# Exploring a minibinder for a phosphatase fused to an NAD+ kinase

The target comes from a gammaproteobacterial protein annotated as a DSP-PTPase phosphatase fused to an NAD+ kinase domain. The sequence used here may represent just one domain of it.

Target sequence: MQTNIKNYLAVTTTIASSGQPAVNEFEQIAEQGYQVIINLAMPDSSSAIADEGHIVTSLGMTYVHIPVPFDAPKQSHLIQFFNVMAGLSDRKIWVHCALNYRASAFLYLYLRVIEQLPEHEAKQAMLPSWQPNETWSAFITQSEAMLLEAVK

Starting minibinder, 74 residues long: MVNFKKLSERKAANLVAAAVLLERIEEGEISPDTYPEIFAIIKKLNDEELLTPEQAAEKAEKLVKEYSSSSSFL

Predicted structure:
């Protein structure tokens, strides 16, 4: 896939992630056969596109918006994301936020907990240039430990 | 509503219960020290009766309220 979409990552053969696509980039995503856009960014962020849902659905894709405050991720956000991903797992899914930080973390946890992939495979979801801050390091570590144990 | 096709129904209920408890710990409503006791209660019920994820979430919330009013004095 040739793309200059911000912080793009091919996570699996059917899952991609990125930072915020520009308006014209959603057409490129649709042309690549993606069927679902999941947006984890806040609607009031500086890069947010106010009518993104209209743009995405006008291109024939499904649009899901789960706003996750970057400074306050919650387990309820993560569980809702797990539900959407698992329910649509037969589709090509593009997950984005502003910088591919939230998307990286949530996809990593999805692959670990729901798909039960080993850590080294699931780490392909993590944007290599991102060093999680203290809040995100704690959220990822605790979610991984507790939620993996619950599904054993 | 909650359907993790890659997980058994029992595991999905345990997952949702764990998530509720962890969120309430992160919010400071209950202590991390209470997690093993609360989760064990829910797991035992799930082992005996096979809870839906929604039932597991409801039980977790109820137990959080009981533990926050009786064992947490923050």
């Amino acid at each position: 896939m040739q793309t200059n979409i911000k912080n793009y990552l091919a996570v699996t053969t059917t899952i991609a992630s990125s930072g915020q696509p520009a308006v014209n980039e959603f057409e490129q995503i649709a042309e690549q056969g993606y069927q679902v856009i999941i947006n984890l960014a806040m609607p009031d962020s500086s890069s947010a596109i106010a009518d993104e849902g209209h743009i995405v659905t006008s291109l024939g894709m499904t649009y899901v918006h789960i706003p996750v405050p970057f400074d306050a991720p919650k387990q309820s956000h993560l569980i809702q994301f797990f539900n959407v991903m698992a329910g649509l797992s037969d589709r090509k899914i593009w997950v984005h936020c502003a910088l591919n930080y939230r998307a990286s973390a949530f996809l990593y946890l999805y692959l670990r907990v729901i798909e039960q992939l080993p850590e080294h495979e699931a780490k392909q979801a993590m944007l290599p240039s991102w060093q999680p801050n203290e809040t995100w390091s704690a959220f990822i570590t605790q979610s991984e430990a507790m939620l993996l144990e619950a599904v054993k | 509503m909650v359907n993790f096709k890659k997980l058994s129904e029992r595991k999905a209920a345990n997952l949702v219960a764990a998530a509720v408890l962890l969120e309430r710990i992160e919010e400071g409503e209950i202590s991390p020290d209470t997690y093993p006791e609360i989760f064990a209660i829910i797991k035992k019920l799930n082992d005996e009766e096979l809870l839906t994820p929604e039932q597991a979430a409801e039980k977790a919330e109820k137990l959080v309220k009981e533990y926050s009013s009786s064992s947490s004095f923050l």

The site on the target is mostly helical. It combines nonpolar residues, including Ile79, Phe82, Val113, Leu147 and Val151, with polar ones such as Gln75, Ser76 and Glu115. The binder meets it with an N-terminal loop and its first two helices.

Each mutant is made from, and compared with, the parent sequence, meaning the best design so far. All structures and outcomes come from computation, and none has been measured in a laboratory.

## E26L

Q: What happens when Glu26, in the binder's first helix, becomes leucine?

A: E26L is predicted to impair binding. Glutamate hydrogen-bonds to target Gln75, whereas leucine has no polar group to offer and only grazes target Gln142. The binder's nearby Glu23 also loses a hydrogen bond to target Ser76, so the cost may extend beyond the changed residue.

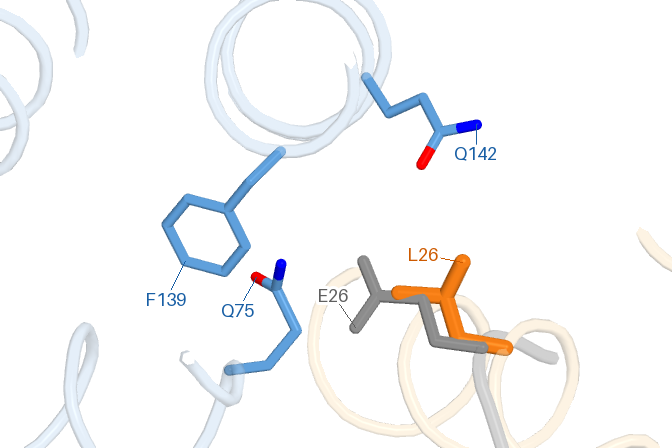
E26L beside target Gln75, Phe139 and Gln142, with the old side chain in gray, the new one in orange and target residues in blue. In every panel, a dashed line is a polar contact in that particular model; only those that persist from model to model count as bonds in the text.

## F4W and E23N

Q: How does the binder fare with F4W in its loop and E23N in its first helix?

A: The pair is expected to hurt badly. Trp4 touches target Phe82, Asn83 and Ile114, just as phenylalanine does. The shorter Asn23 still meets target Gln75 but loses glutamate's contact with target Lys74 and its hydrogen bonds to Gln75 and Ser76. That casts suspicion on E23N, although this mutant cannot separate the changes.

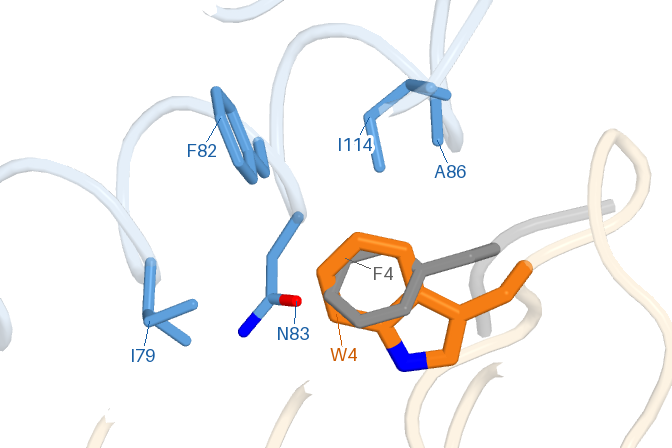
F4W with target Ile79, Phe82, Asn83, Ala86 and Ile114.

## L7T

Q: What does threonine do in place of Leu7 in the binder's loop?

A: Predicted binding weakens with L7T. Leucine rests against target Val151, while the smaller, more polar threonine finds no lasting partner. The binder's Phe4 and Lys6 also lose contacts, suggesting that Leu7 helps seat the loop.

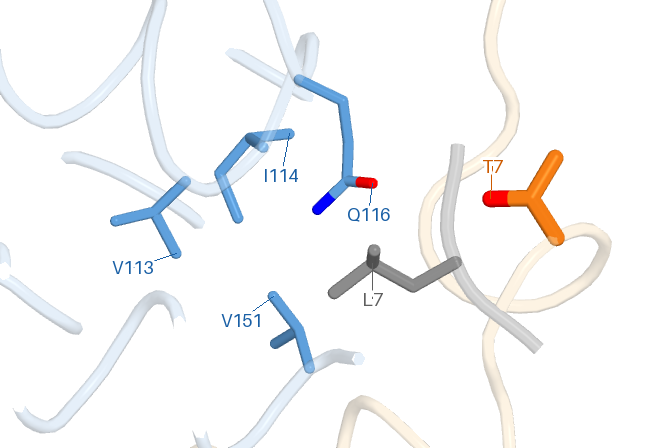
L7T with target Val113, Ile114, Gln116 and Val151.

## L7Y and L15R

Q: What if the binder's Leu7 becomes tyrosine and its Leu15 arginine?

A: L7Y with L15R is predicted to impair binding severely. In the parent sequence both leucines touch target Val151, and Leu15 also reaches target Ile79, Val113 and Leu147. The mutant cannot be placed reliably, so its contacts are unknown. Burying arginine's charge in that oily patch is a plausible problem, but tyrosine may contribute.

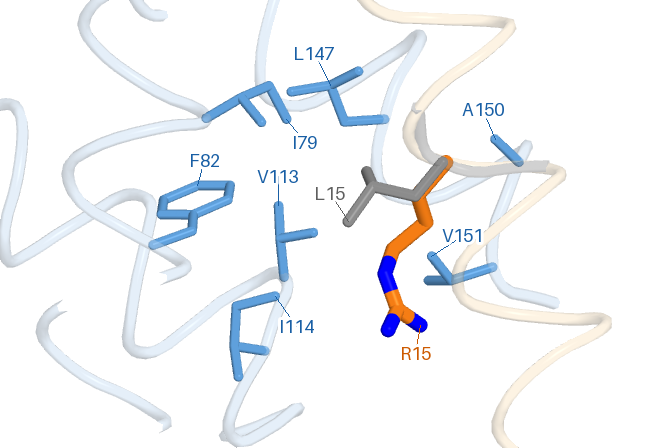
L15R, with the mutant laid onto the earlier design's pose, among target Ile79, Phe82, Val113, Ile114, Leu147, Ala150 and Val151.

## V16I

Q: Does it matter if Val16, in the binder's first helix, becomes isoleucine?

A: V16I is expected to help, and it enters the parent sequence. Valine makes no consistent contact, but isoleucine, one carbon larger, reaches target Ile79. The binder's Leu15 gives up its own contact with Ile79, while its Leu22 picks up target Gln142. The extra nonpolar reach probably makes for a snugger fit.

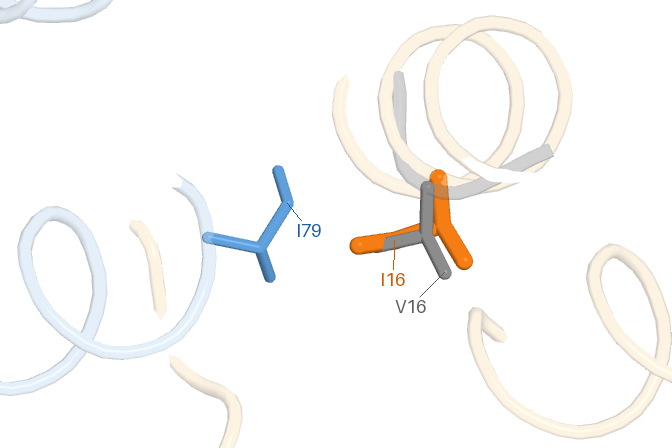
V16I next to target Ile79.

## F39I

Q: What follows from replacing Phe39, in the binder's second helix, with isoleucine?

A: F39I is predicted to impair binding. The aromatic ring leans on target Ala150, a contact the shorter isoleucine does not keep, and binder Glu23 loses a hydrogen bond to target Ser76. New hydrogen bonds from binder Tyr35 and Lys43 to the target backbone apparently fail to compensate.

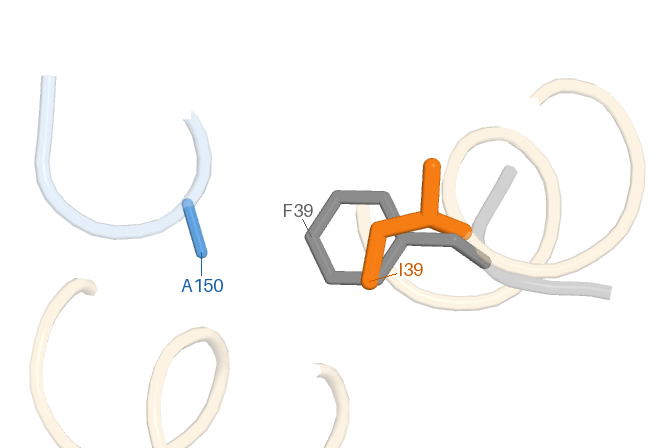
F39I next to target Ala150.

## E23W

Q: How does tryptophan compare with glutamate at binder position 23?

A: E23W is expected to hurt a great deal. Glutamate hydrogen-bonds to the backbone of target Gln75 and Ser76, and to the serine's side chain. Tryptophan merely lies against Ser76. A carboxylate can accept several hydrogen bonds at once, and a bulky ring seems a poor substitute.

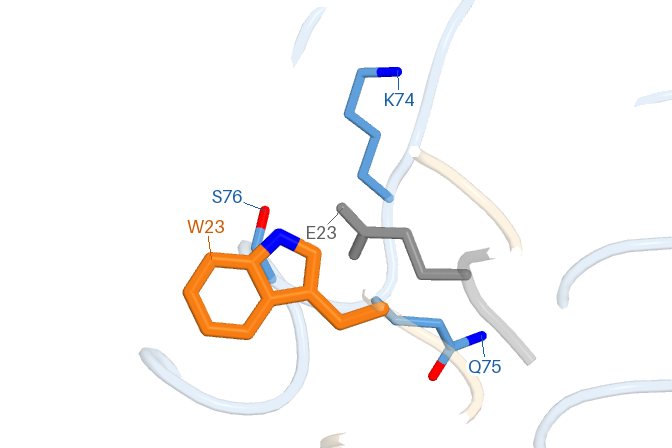
E23W with target Lys74, Gln75 and Ser76.

## E26L in the V16I background

Q: What does E26L do now that the binder carries Ile16?

A: The change is again predicted to impair binding. Leucine trades the hydrogen bond to target Gln75 for a faint touch on target Gln142, and binder Glu23 again loses a bond to target Ser76. The repeat suggests that these glutamates work together.

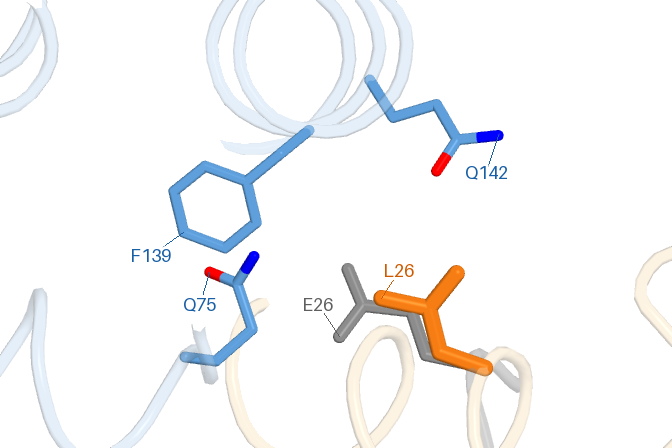
E26L with target Gln75, Phe139 and Gln142.

## F4D

Q: What if Phe4 in the binder's loop becomes a small, charged aspartate?

A: F4D leaves predicted binding about the same and is not kept. The ring's contacts with target Phe82, Asn83 and Ile114 vanish, and aspartate only brushes target Ala86. Meanwhile binder Lys6 gains target Ile114, and binder Leu15 exchanges target Val113 for Ile79. This rearrangement may offset the loss, or the ring may contribute less than its contacts imply.

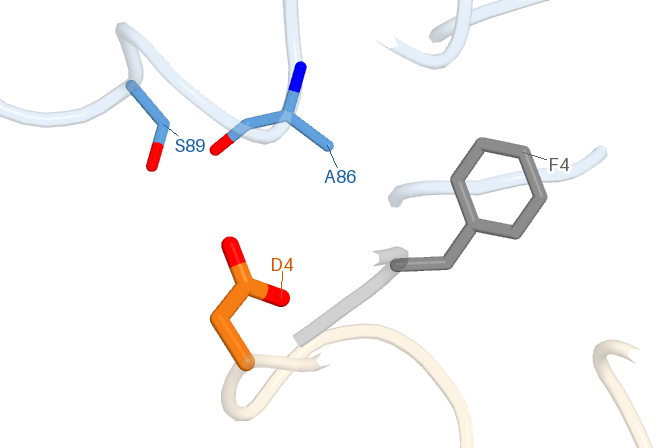
F4D near target Ala86 and Ser89, with the old binder laid onto the new pose.

## K6H and A19N

Q: How do K6H in the binder's loop and A19N in its first helix act together?

A: They are expected to hurt. His6 replaces lysine's salt bridge to target Glu115 with a hydrogen bond. Asn19 keeps alanine's contact with target Ile79 and bonds to the backbone of target Gln75, while binder Glu23 loses its bond to that backbone and another to target Ser76. Either the missing charge pair or the disturbance around Glu23 could be responsible.

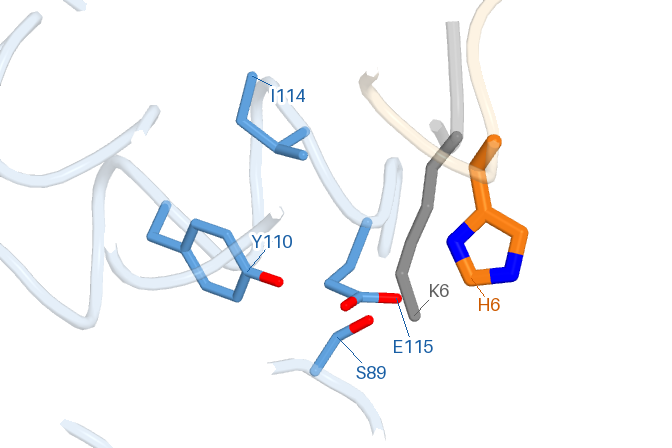
K6H with target Ser89, Tyr110, Ile114 and Glu115.

## A19E

Q: What about changing only the binder's Ala19, this time to glutamate?

A: A19E is predicted to impair binding sharply. Glutamate still touches target Ile79 and adds a hydrogen bond to target Asn83. However, binder Phe4 loses target Phe82 and Asn83, and binder Leu15 loses target Leu147. A long, charged side chain where alanine sits close to the target probably shifts the whole binder.

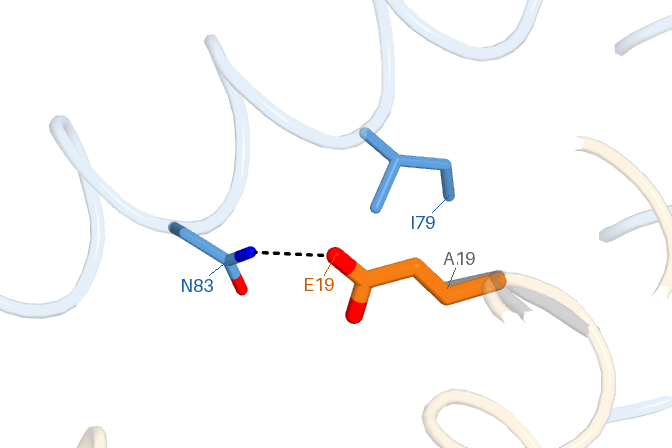
A19E near target Ile79 and Asn83, with the old binder laid onto the new pose.

## I25L and E58A

Q: What comes of pairing I25L in the binder's first helix with E58A in its third?

A: This mutant is predicted to improve binding, and both changes join the parent sequence. Neither position holds a contact with the target before or after, so the contacts do not explain the gain. Leucine and alanine both suit helices, which makes an effect on the binder's own fold conceivable.

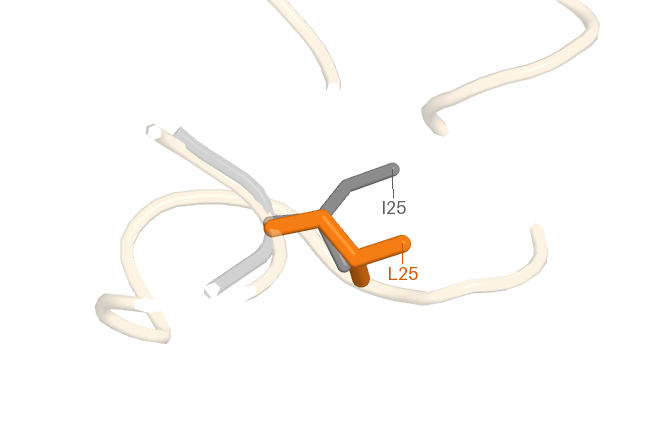
I25L, with no target residue close enough to draw.

## L7Q

Q: How does glutamine fare in place of the binder's Leu7?

A: L7Q is expected to hurt severely. Leucine now nestles against target Gln116 and Val151, and glutamine holds on to neither. Taken with L7T, this suggests that the position needs a nonpolar side chain of about leucine's size.

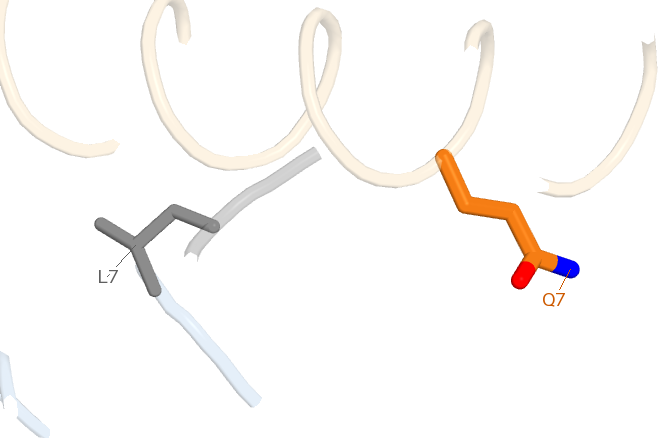
L7Q, with the old binder laid onto the new pose and no target residue close enough to draw.

## A58E

Q: What happens when binder position 58 returns to glutamate?

A: A58E makes little difference to predicted binding, so the parent sequence keeps alanine. Neither residue engages the target. Because this mutant retains Leu25, it points to I25L as the likely source of the earlier pair's gain.

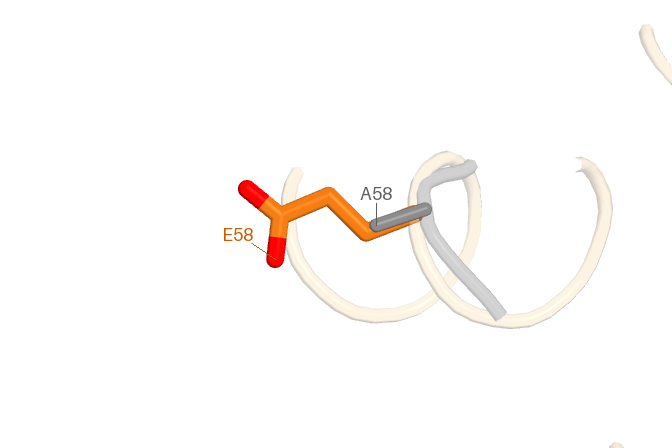
A58E, with no target residue near enough to show.

## L15W and I16S

Q: What if the binder's Leu15 becomes tryptophan and its neighbor Ile16 serine?

A: L15W with I16S is predicted to impair binding greatly. In the parent sequence, Leu15 fits among target Val113, Leu147 and Val151, and Ile16 covers target Ile79. No trustworthy arrangement of the complex emerges for the mutant. Tryptophan may be too bulky and serine too small and polar, but their effects cannot be told apart.

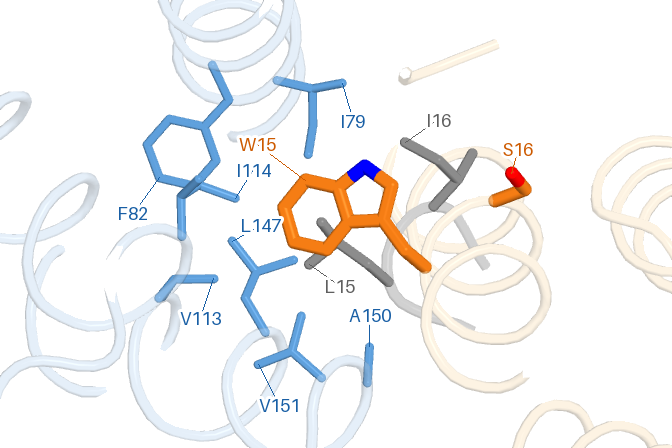
L15W and I16S with target Ile79, Phe82, Val113, Ile114, Leu147, Ala150 and Val151.

## E23W in the V16I, I25L and E58A background

Q: How does E23W behave in the current parent sequence?

A: Once more, it is expected to hurt badly. Tryptophan only skims target Gln75, giving up glutamate's contact with target Lys74 and its hydrogen bonds to Gln75 and Ser76. Binder Glu26 also loses its bond to Gln75, as it does in the earlier E23W mutant. The loss of this polar network is the likely cause.

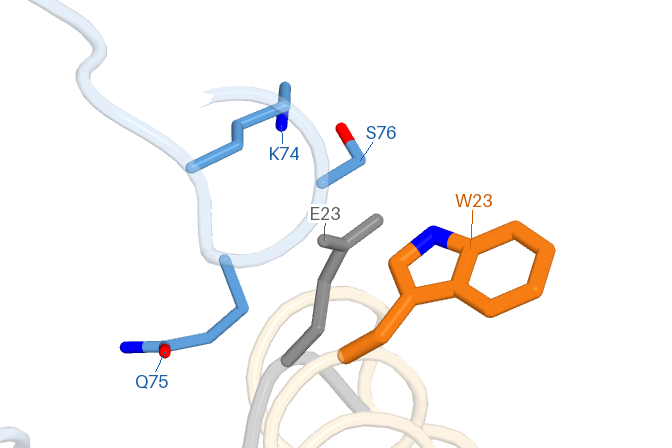
E23W beside target Lys74, Gln75 and Ser76.

## K11Q

Q: What does glutamine do in place of Lys11 in the binder's first helix?

A: K11Q is predicted to improve binding and is carried forward. Glutamine preserves lysine's contact with target Val151 and adds a hydrogen bond to that residue's backbone, while binder Phe4 gains target Ala86. The new bond plausibly helps because it comes without sacrificing existing contacts.

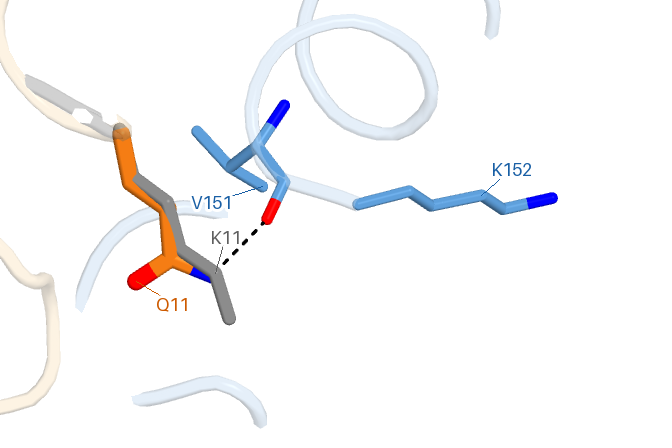
K11Q with target Val151 and Lys152.

## S68L

Q: What is the effect of turning Ser68, in the binder's third helix, into leucine?

A: Predicted binding is essentially unchanged, and S68L is not adopted. Neither side chain stays in touch with the target, so the added nonpolar surface presumably has nothing there to cover.

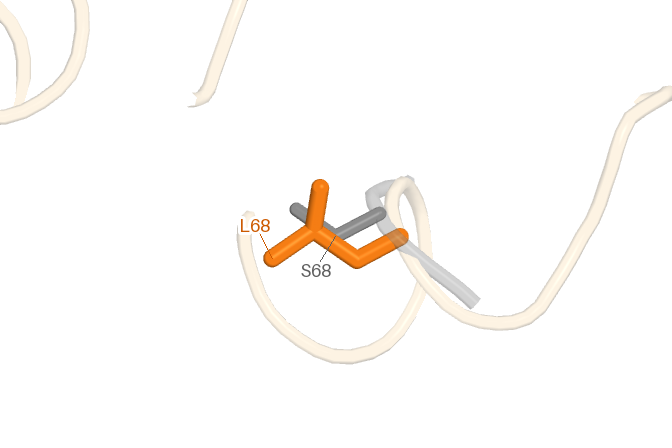
S68L, with no target residue close enough to draw.

## The resulting design

The best design overall carries K11Q, V16I, I25L and E58A. It is predicted to bind far better than the starting design, and its interface is modelled with confidence.

Final sequence: MVNFKKLSERQAANLIAAAVLLERLEEGEISPDTYPEIFAIIKKLNDEELLTPEQAAAKAEKLVKEYSSSSSFL

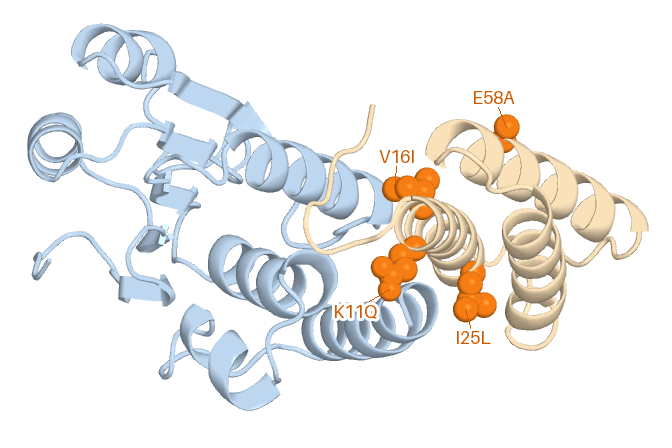
The whole final complex, with the target in pale blue, the binder in pale orange and the side chains that differ from the start as orange spheres.

## What this target wants from a binder

The predictions favor a first helix with a closely fitted nonpolar face. On the binder, that means Leu15 against target Val113, Leu147 and Val151, with Ile16 and a small Ala19 against target Ile79. Binder Leu7 extends this surface from the loop to target Val151, and binder Phe39 brings an aromatic ring to target Ala150.

They also favor hydrogen bonds at both ends of that face. At one end, binder Glu23 engages target Gln75 and Ser76, supported by binder Glu26. At the other, binder Gln11 reaches the backbone of target Val151. Leucine at binder position 25 appears to help indirectly, while positions 4, 58 and 68 tolerate the single changes tried.

The predictions argue against polar residues at binder position 7, glutamate at 19, isoleucine at 39, and nonpolar replacements for the glutamates at 23 and 26. Charge or extra bulk at 15 also looks risky, though that evidence comes only from paired changes. A new hydrogen bond is expected to help most when the surrounding contacts stay intact.